User: The target is BolA-like protein 3.

Target sequence: MFASQTEGELKVTQVLKEKFPRATAIKVTDISGGCGAMYEIKIESEEFKEKRTVQQHQMVNQALKEEIKGMHGLRIFTSVPKH

Starting nanobody, numbered sequentially along the chain: EVQLQASGGGLVQAGGSLRLSCAASGRTSSIYAMAWFRQAPGKEREFVTAIILIDGITSYTDSVKGRFTISRDNAKNTVYLEMNSLKPEDTAVYYCATDVPDSYFWSRHPKDYDYWGQGTQVTVSS

Here is the predicted structure of the unmutated complex.
Amino acid sequence: MFASQTEGELKVTQVLKEKFPRATAIKVTDISGGCGAMYEIKIESEEFKEKRTVQQHQMVNQALKEEIKGMHGLRIFTSVPKH
Amino acid sequence: EVQLQASGGGLVQAGGSLRLSCAASGRTSSIYAMAWFRQAPGKEREFVTAIILIDGITSYTDSVKGRFTISRDNAKNTVYLEMNSLKPEDTAVYYCATDVPDSYFWSRHPKDYDYWGQGTQVTVSS
């Protein structure tokens, strides 16, 4: 059903789902060739509505505060759902 | 379009302390993260620490955890590296670095950074 996901991708996805219960899309990609060290995150959530891009990124960083400690890099893309 | 100026290196005895500075100029309002790297003679440049400027969230290589602290002074567009309990193996040229403005990316890999300061030499004598 889903494309094969690494253990780290699943873990980060779970944390984001818990912290952003109104997220409409979450995609976490291991960009370190499967080593679990670097991630790209694309997250679309109603919680980002009426917030500037900096605030949206701060929300994601705070949600992943503990997980970031083990990362070697992180790229974040945020968006507000369309209607 | 971003210029970085690293300073504060010197000679210090083992167990001593130093504080490095990296002052940014140019298009600084959109810098997302800043990092310190170091290079010892005969070795590749290695990651020391980084800070995400909007949150103050930090990352450290294992060998410096508990001894080094990275911080930012927003008013001066400057990042600091406070180095305590220095060891001879900390001897290196220290470089600060950042990526292009608005990248929303940080990394421990030197190849991911486009802007580099001049190095500042840190020498720790036994």
């Amino acid at each position: 059903m889903f494309a094969s996901q690494t253990e780290g991708e699943l873990k980060v996805t779970q944390v984001l789902k818990e912290k952003f219960p109104r997220a409409t899309a979450i995609k976490v990609t291991d960009i370190s060739g499967g080593c679990g060290a670097m991630y790209e995150i694309k997250i679309e959530s109603e919680e980002f509505k009426e917030k500037r891009t900096v605030q949206q990124h701060q929300m994601v960083n705070q949600a992943l505060k503990e997980e970031i400690k083990g990362m070697h890099g992180l790229r974040i893309f945020t968006s507000v759902p369309k209607h | 379009e971003v210029q970085l100026q690293a300073s504060g290196g010197g000679l210090v005895q083992a167990g001593g302390s130093l504080r490095l500075s990296c002052a940014a100029s140019g298009r600084t309002s959109s810098i997302y993260a800043m990092a310190w790297f170091r290079q010892a003679p005969g070795k590749e440049r290695e990651f020391v620490t980084a800070i995400i400027l909007i949150d103050g969230i930090t990352s450290y290589t294992d060998s410096v955890k508990g001894r080094f602290t990275i911080s930012r002074d927003n008013a001066k567009n400057t990042v600091y590296l406070e180095m305590n309990s220095l060891k001879p193996e900390d001897t290196a040229v220290y470089y600060c670095a950042t990526d292009v403005p608005d990248s929303y990316f940080w990394s421990r890999h030197p190849k991911d950074y486009d802007y580099w300061g001049q190095g500042t030499q840190v020498t720790v004598s036994s």

Reply: All structures and binding effects discussed here are computed predictions, not measurements.

User: The binder's F105, in CDR3, rests against the target's M38, L74 and R75. Is the F105Y candidate predicted to bind less well than the starting design?

Reply: No, about as well. Tyrosine keeps the packing on L74 and R75 but loses M38. Its added hydroxyl brings no evident benefit, so the starting design remains the incumbent, the best so far.

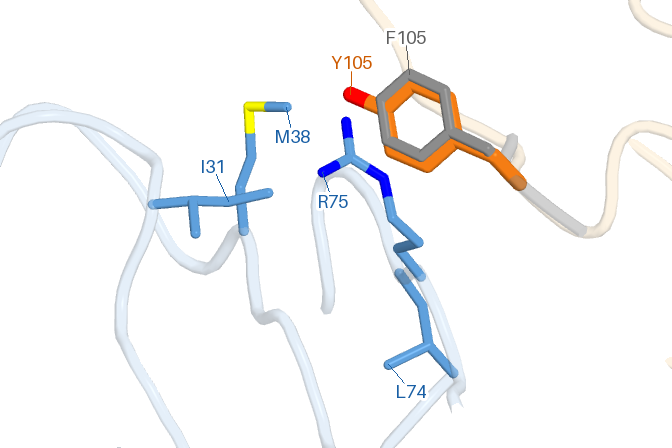
F105Y beside target I31, M38, L74 and R75, with the old side chain gray, the new one orange and the target's residues blue. Only one of the repeated predictions is pictured each time, with dashes for its possible hydrogen bonds; a bond that most other predictions lack is treated as absent in the text.

User: D55 in CDR2 touches the target's Q58 and N61, hydrogen bonding to the latter. Would D55G help or hurt in the model?

Reply: Hurt, badly. No reliable complex emerges. Glycine removes the side chain and frees the backbone, and either change could unsettle the loop.

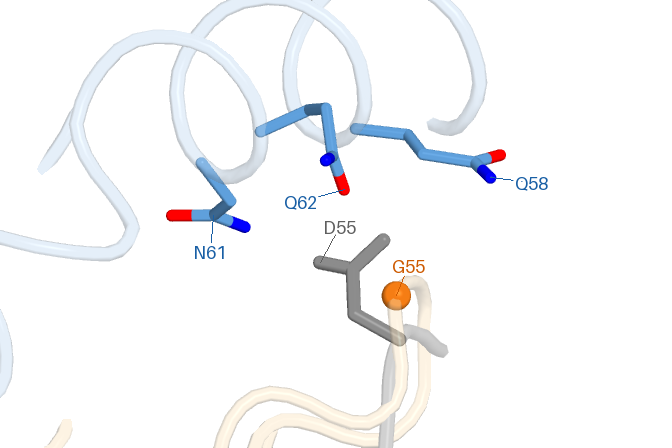
D55G with target Q58, N61 and Q62.

User: W106 in CDR3 lies across target residues M71 to L74 and pairs its backbone with L74. Would W106L strengthen the predicted grip?

Reply: No, it weakens it greatly, leaving no dependable binding mode. Leucine is hydrophobic too, but probably cannot cover the same surface as tryptophan's broad ring.

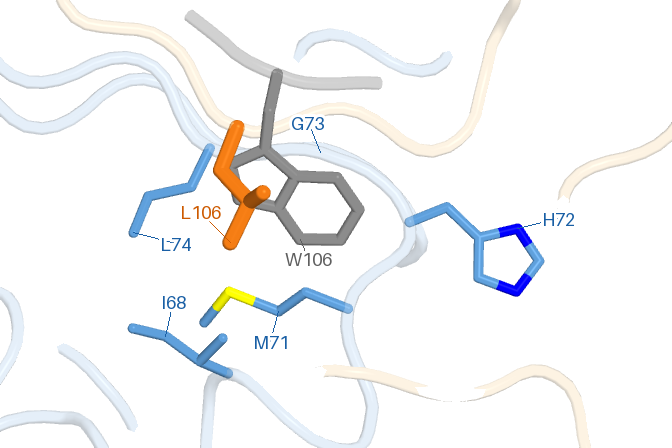
W106L with target I68 and M71 to L74.

User: S59 in CDR2 only grazes the target's M71. Claim: S59W and the incumbent are predicted to bind about equally. True or false?

Reply: False; the candidate fares far worse and has no convincing placement. There may be too little room for tryptophan at this edge.

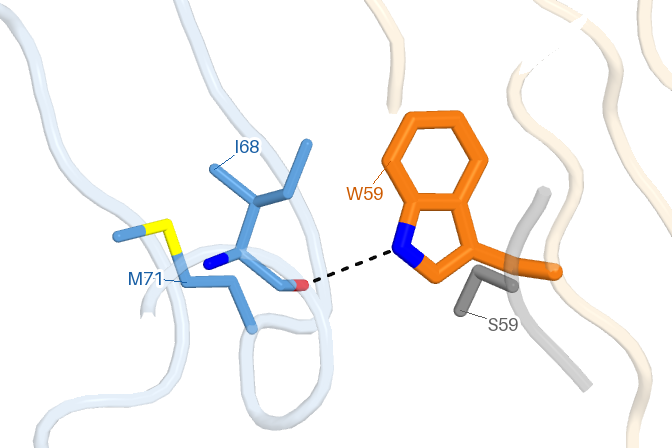
S59W near target I68 and M71.

User: D99 in CDR3 has no lasting contact with the target. Does D99T bind less well in the model?

Reply: No, it binds better and becomes the incumbent. Threonine makes no steady contact either, but the binder's R108 gains a hydrogen bond to the backbone of target M71. Removing the charge may let CDR3 settle differently, an indirect effect.

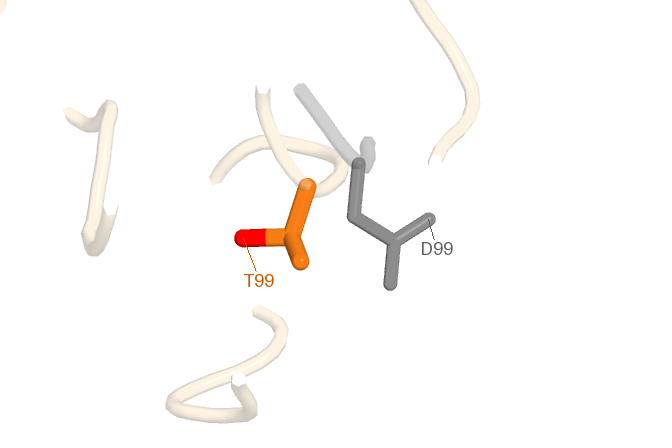
D99T, with no target residue close enough to draw.

User: With T99 in place, F105 still meets the target's M38, L74 and R75. Would F105Y now help or hurt predicted binding?

Reply: Hurt. Tyrosine again loses M38, and this time the binder also loses W106's packing on target L74 and R108's bond to M71. The adjusted loop seems less tolerant of the hydroxyl, so a neutral substitution need not stay neutral.

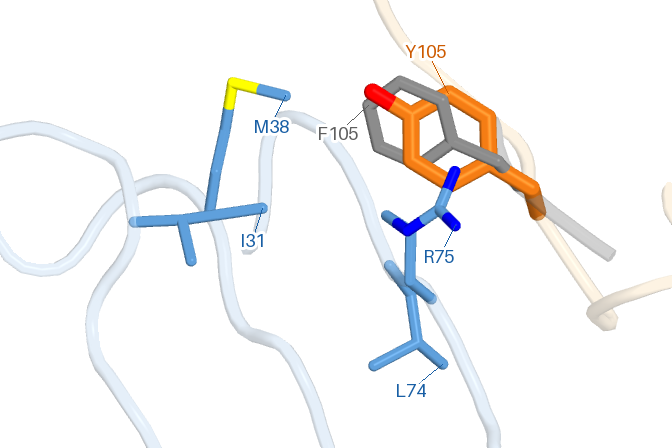
F105Y in the T99 design, with target I31, M38, L74 and R75.

User: Would F105W, at that same patch, be expected to tighten the grip?

Reply: No, it loosens it. Tryptophan keeps the target's M38, L74 and R75 and even reaches I31, so the contacts don't explain the decline. Phenylalanine may simply fit with less strain than either larger ring.

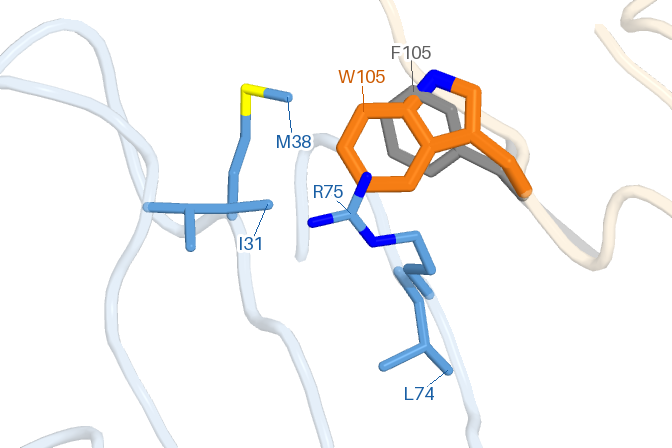
F105W with target I31, M38, L74 and R75.

User: W106 now touches the target's I68 as well as M71 to L74. Claim: W106N leaves computed binding about equal. True or false?

Reply: False; it is far worse, with no trustworthy complex. Together with leucine, this small polar residue suggests that the site needs a large aromatic face.

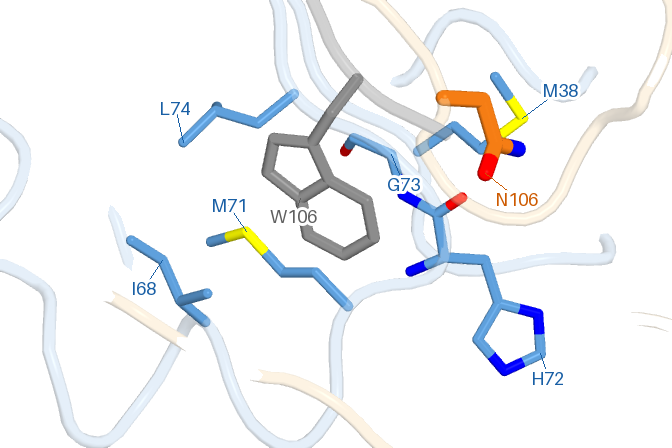
W106N laid onto the earlier design's pose, with target M38, I68 and M71 to L74.

User: R108 in CDR3 bonds to the target's M71 backbone, leans on H72 and pairs backbones with it. Is R108M predicted to bind less well?

Reply: No, about as well, and the incumbent stays. Methionine preserves the packing and backbone pairing with H72, though the M71 bond goes, as does binder W106's contact with I68. A long neutral chain apparently suffices, so neither the charge nor that bond looks essential.

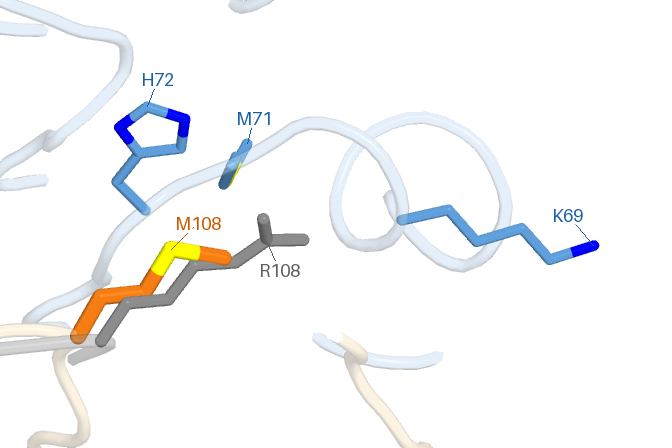
R108M with target K69, M71 and H72.

User: S107 in CDR3 brushes the target's M38, H72 and G73. Would S107Y help or hurt the modelled interaction?

Reply: Hurt, severely, and the binder finds no clear placement. Its neighbors W106 and R108 both pair with the target's backbone, so a bulky ring between them could disrupt that close approach.

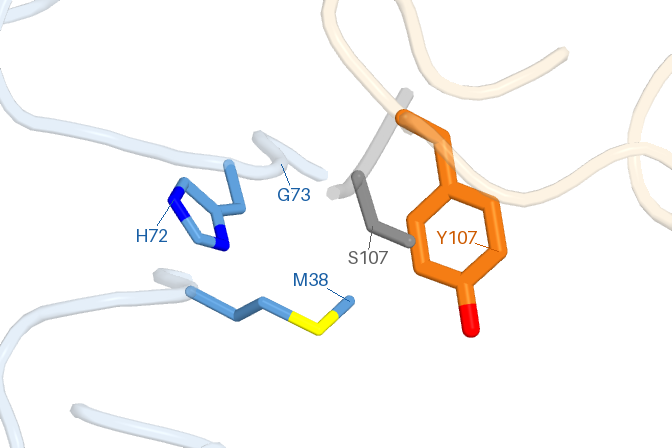
S107Y with target M38, H72 and G73.

User: Back at R108, against the target's M71 and H72, would R108E strengthen the predicted hold?

Reply: No, it weakens it sharply, with no credible complex. Since methionine is tolerated, the negative charge is the likely trouble, perhaps because it faces backbone carbonyl oxygens.

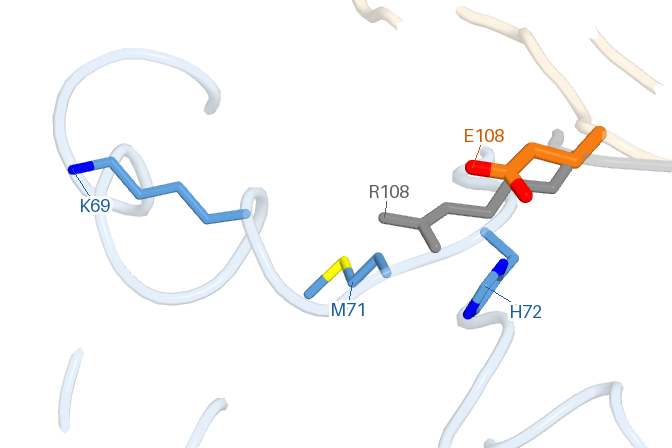
R108E with target K69, M71 and H72.

User: Y32 in CDR1 hydrogen bonds to the target's N61. Claim: Y32N and the incumbent bind about equally in the model. True or false?

Reply: False; it binds far worse. Asparagine, probably too short, makes no stable contact. The binder's D55, S103 and Y104 pick up target Q62, F77 and L74, respectively, but I54 loses its bond to Q58, I57 leaves N61 and Y104 leaves T53. Y32 seems to help position the whole interface.

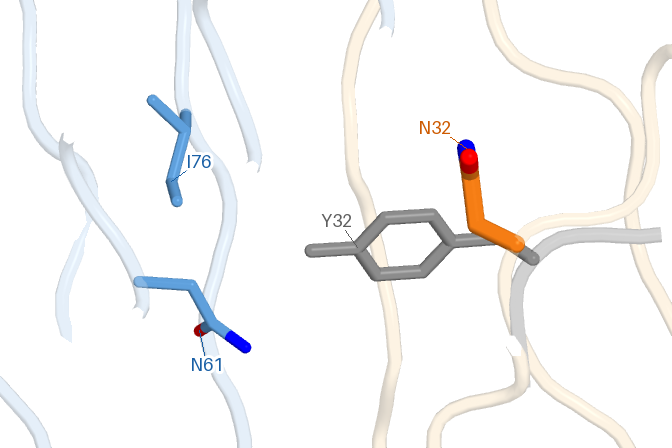
Y32N with target N61 and I76.

User: S103 in CDR3 just skims the target's R75. Is S103D expected to bind less well?

Reply: No, about as well, so it is not kept. Aspartate forms a salt bridge with R75, but the cost of pulling both charges from water may cancel the gain.

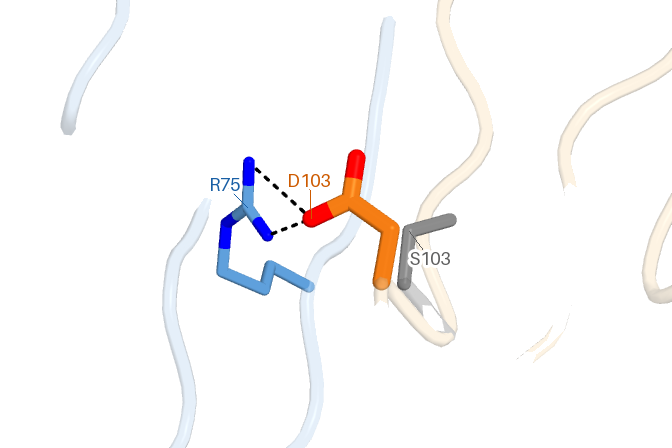
S103D with target R75.

User: In the incumbent, D55 hydrogen bonds to the target's N61. Would D55Q help or hurt, as predicted?

Reply: Hurt. Glutamine packs on Q58 and N61 and bonds to Q58's backbone, while binder I52 gains target I68. However, binder I54 loses its backbone hydrogen bond to Q58, suggesting that the longer side chain displaces the loop.

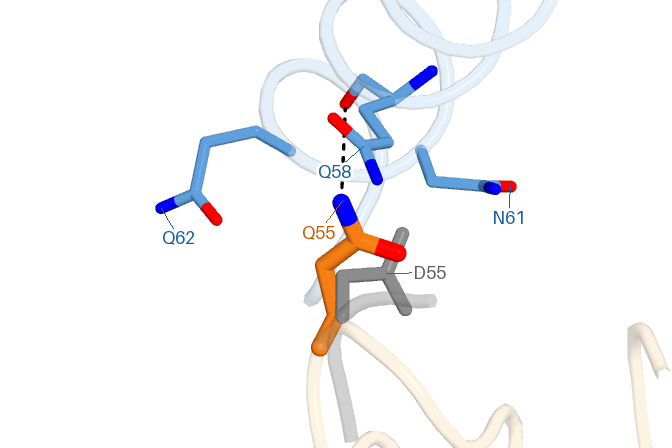
D55Q with target Q58, N61 and Q62.

User: Y104 in CDR3 sits on the target's T53 and H57 and pairs backbones with I76. Would Y104D strengthen the computed grip?

Reply: No, it weakens it. Aspartate touches and hydrogen bonds to H57, but T53 and the I76 pairing are lost, and binder I54 loses its packing on V54 and its bond to Q58. The ring probably braces the loop between the target's helix and strand.

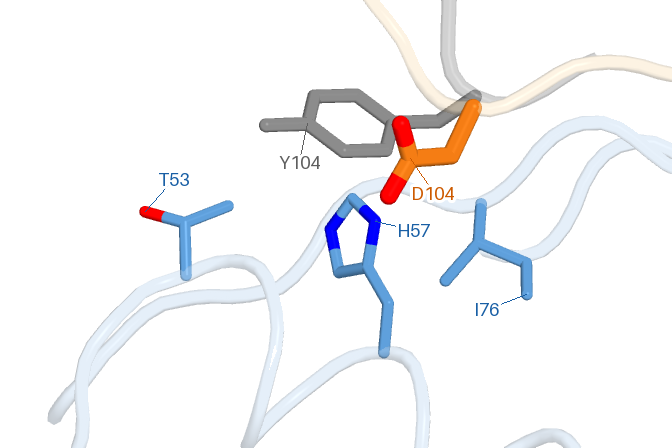
Y104D with target T53, H57 and I76.

User: I52 in CDR2 lightly touches the target's N61 and I68. Claim: I52L makes little difference to predicted binding. True or false?

Reply: False; it binds worse. Leucine grazes only N61, and the binder loses W106's contact with I68 and R108's bond to M71. Isoleucine's branching close to the backbone may support the surrounding packing.

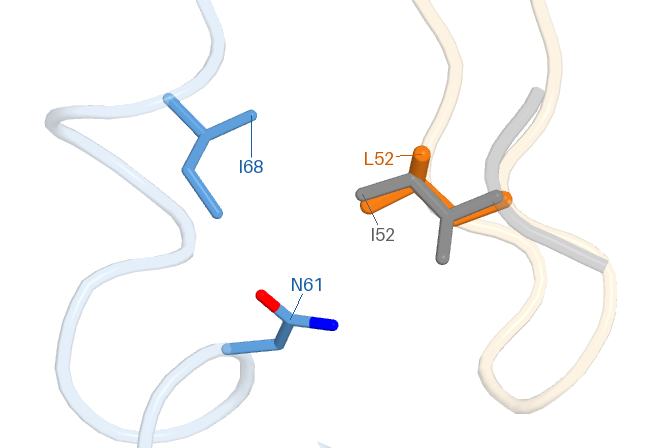
I52L with target N61 and I68.

User: Returning to D55 and its hydrogen bond with target N61, does D55A bind less well in the model?

Reply: No, it binds far better and becomes the incumbent, keeping T99. Alanine only grazes N61 and Q62, but binder Y32 and I52 now pack on N61, and I52 on I68 too. A small, uncharged residue plausibly lets them close in, without glycine's flexibility or glutamine's bulk.

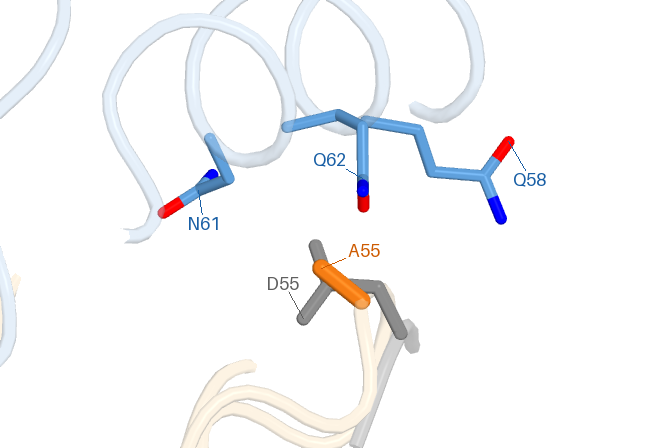
D55A with target Q58, N61 and Q62.

User: S103 still has only slight contact with the target's R75. Would S103G help or hurt the predicted interaction?

Reply: Hurt, by a wide margin. Glycine still skims R75, while binder R108 loses its M71 bond, which hardly explains so large a drop. Since aspartate was tolerated earlier, extra flexibility in CDR3 is a likelier cause.

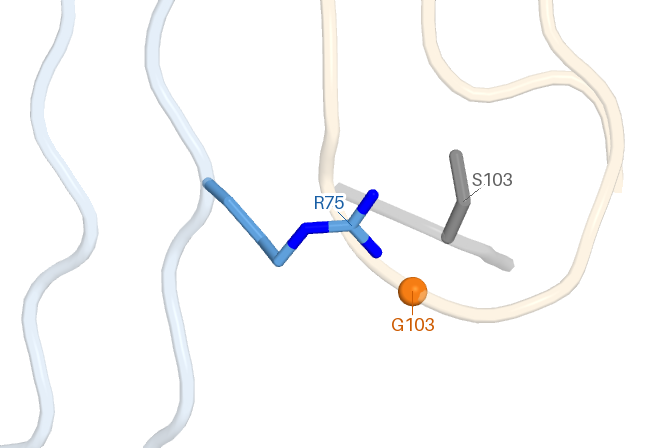
S103G with target R75.

User: S107 lies lightly against the target's M38, H72 and G73. Would S107A strengthen the modelled grip?

Reply: No, it weakens it greatly. Alanine brushes the same residues, but binder F105 loses L74, R108 its bond to M71, and H109 its packing on M38. With tyrosine also unfavorable, serine's small size and hydroxyl may both help shape the loop.

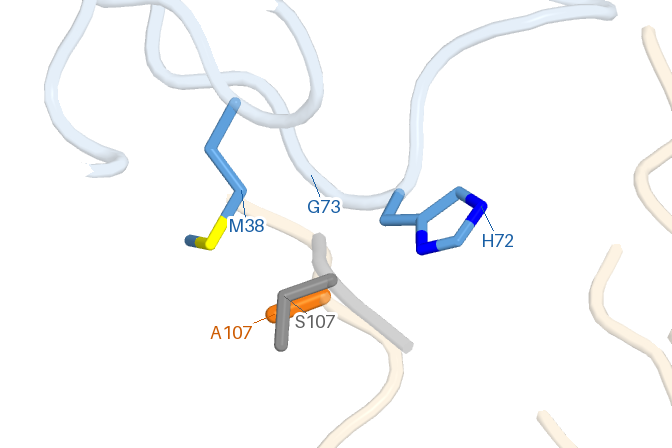
S107A with target M38, H72 and G73.

User: Which design is best overall?

Reply: D55A/D99T, which has a confidently modelled interface and is predicted to bind far better than the start. Neither new residue makes substantial contact, so both appear to act through other binder residues.

Final sequence: EVQLQASGGGLVQAGGSLRLSCAASGRTSSIYAMAWFRQAPGKEREFVTAIILIAGITSYTDSVKGRFTISRDNAKNTVYLEMNSLKPEDTAVYYCATTVPDSYFWSRHPKDYDYWGQGTQVTVSS

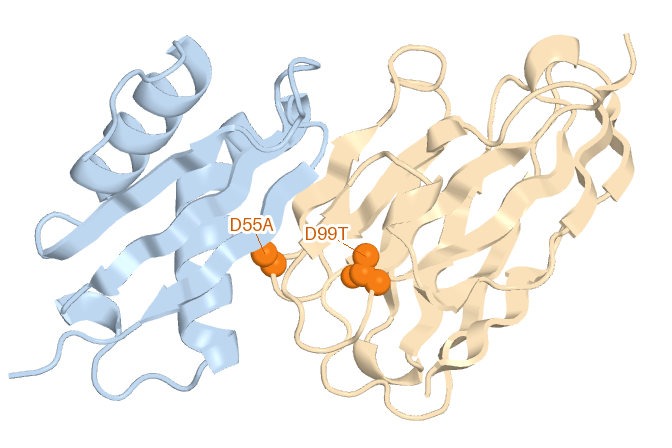
The final complex, with the target pale blue, the binder pale orange and the D55A/D99T side chains as orange spheres.

User: What does this target want from a binder?

Reply: The predictions favor a CDR3 that pairs its backbone with the target's H72, L74 and I76 and presents well-fitted rings: Y104 on T53 and H57, F105 on L74 and R75, and W106 on I68 and M71 to G73. Binder position 108 suits a long arginine or methionine against H72, and H109 adds packing on M38.

Along the target's helical surface from V54 to I68, they favor the binder's Y32 bonding to N61, with hydrophobic packing from I52, I54 and I57. In support, they prefer alanine at binder position 55, threonine over aspartate at 99, and serine at 107.

They argue against glycine at binder positions 55 and 103, bulky rings at 59 and 107, negative charge at 108, shrinking Y32, Y104 or W106, and enlarging F105. Even modest swaps such as I52L and S107A are predicted to weaken binding, so lightly contacting residues deserve care too.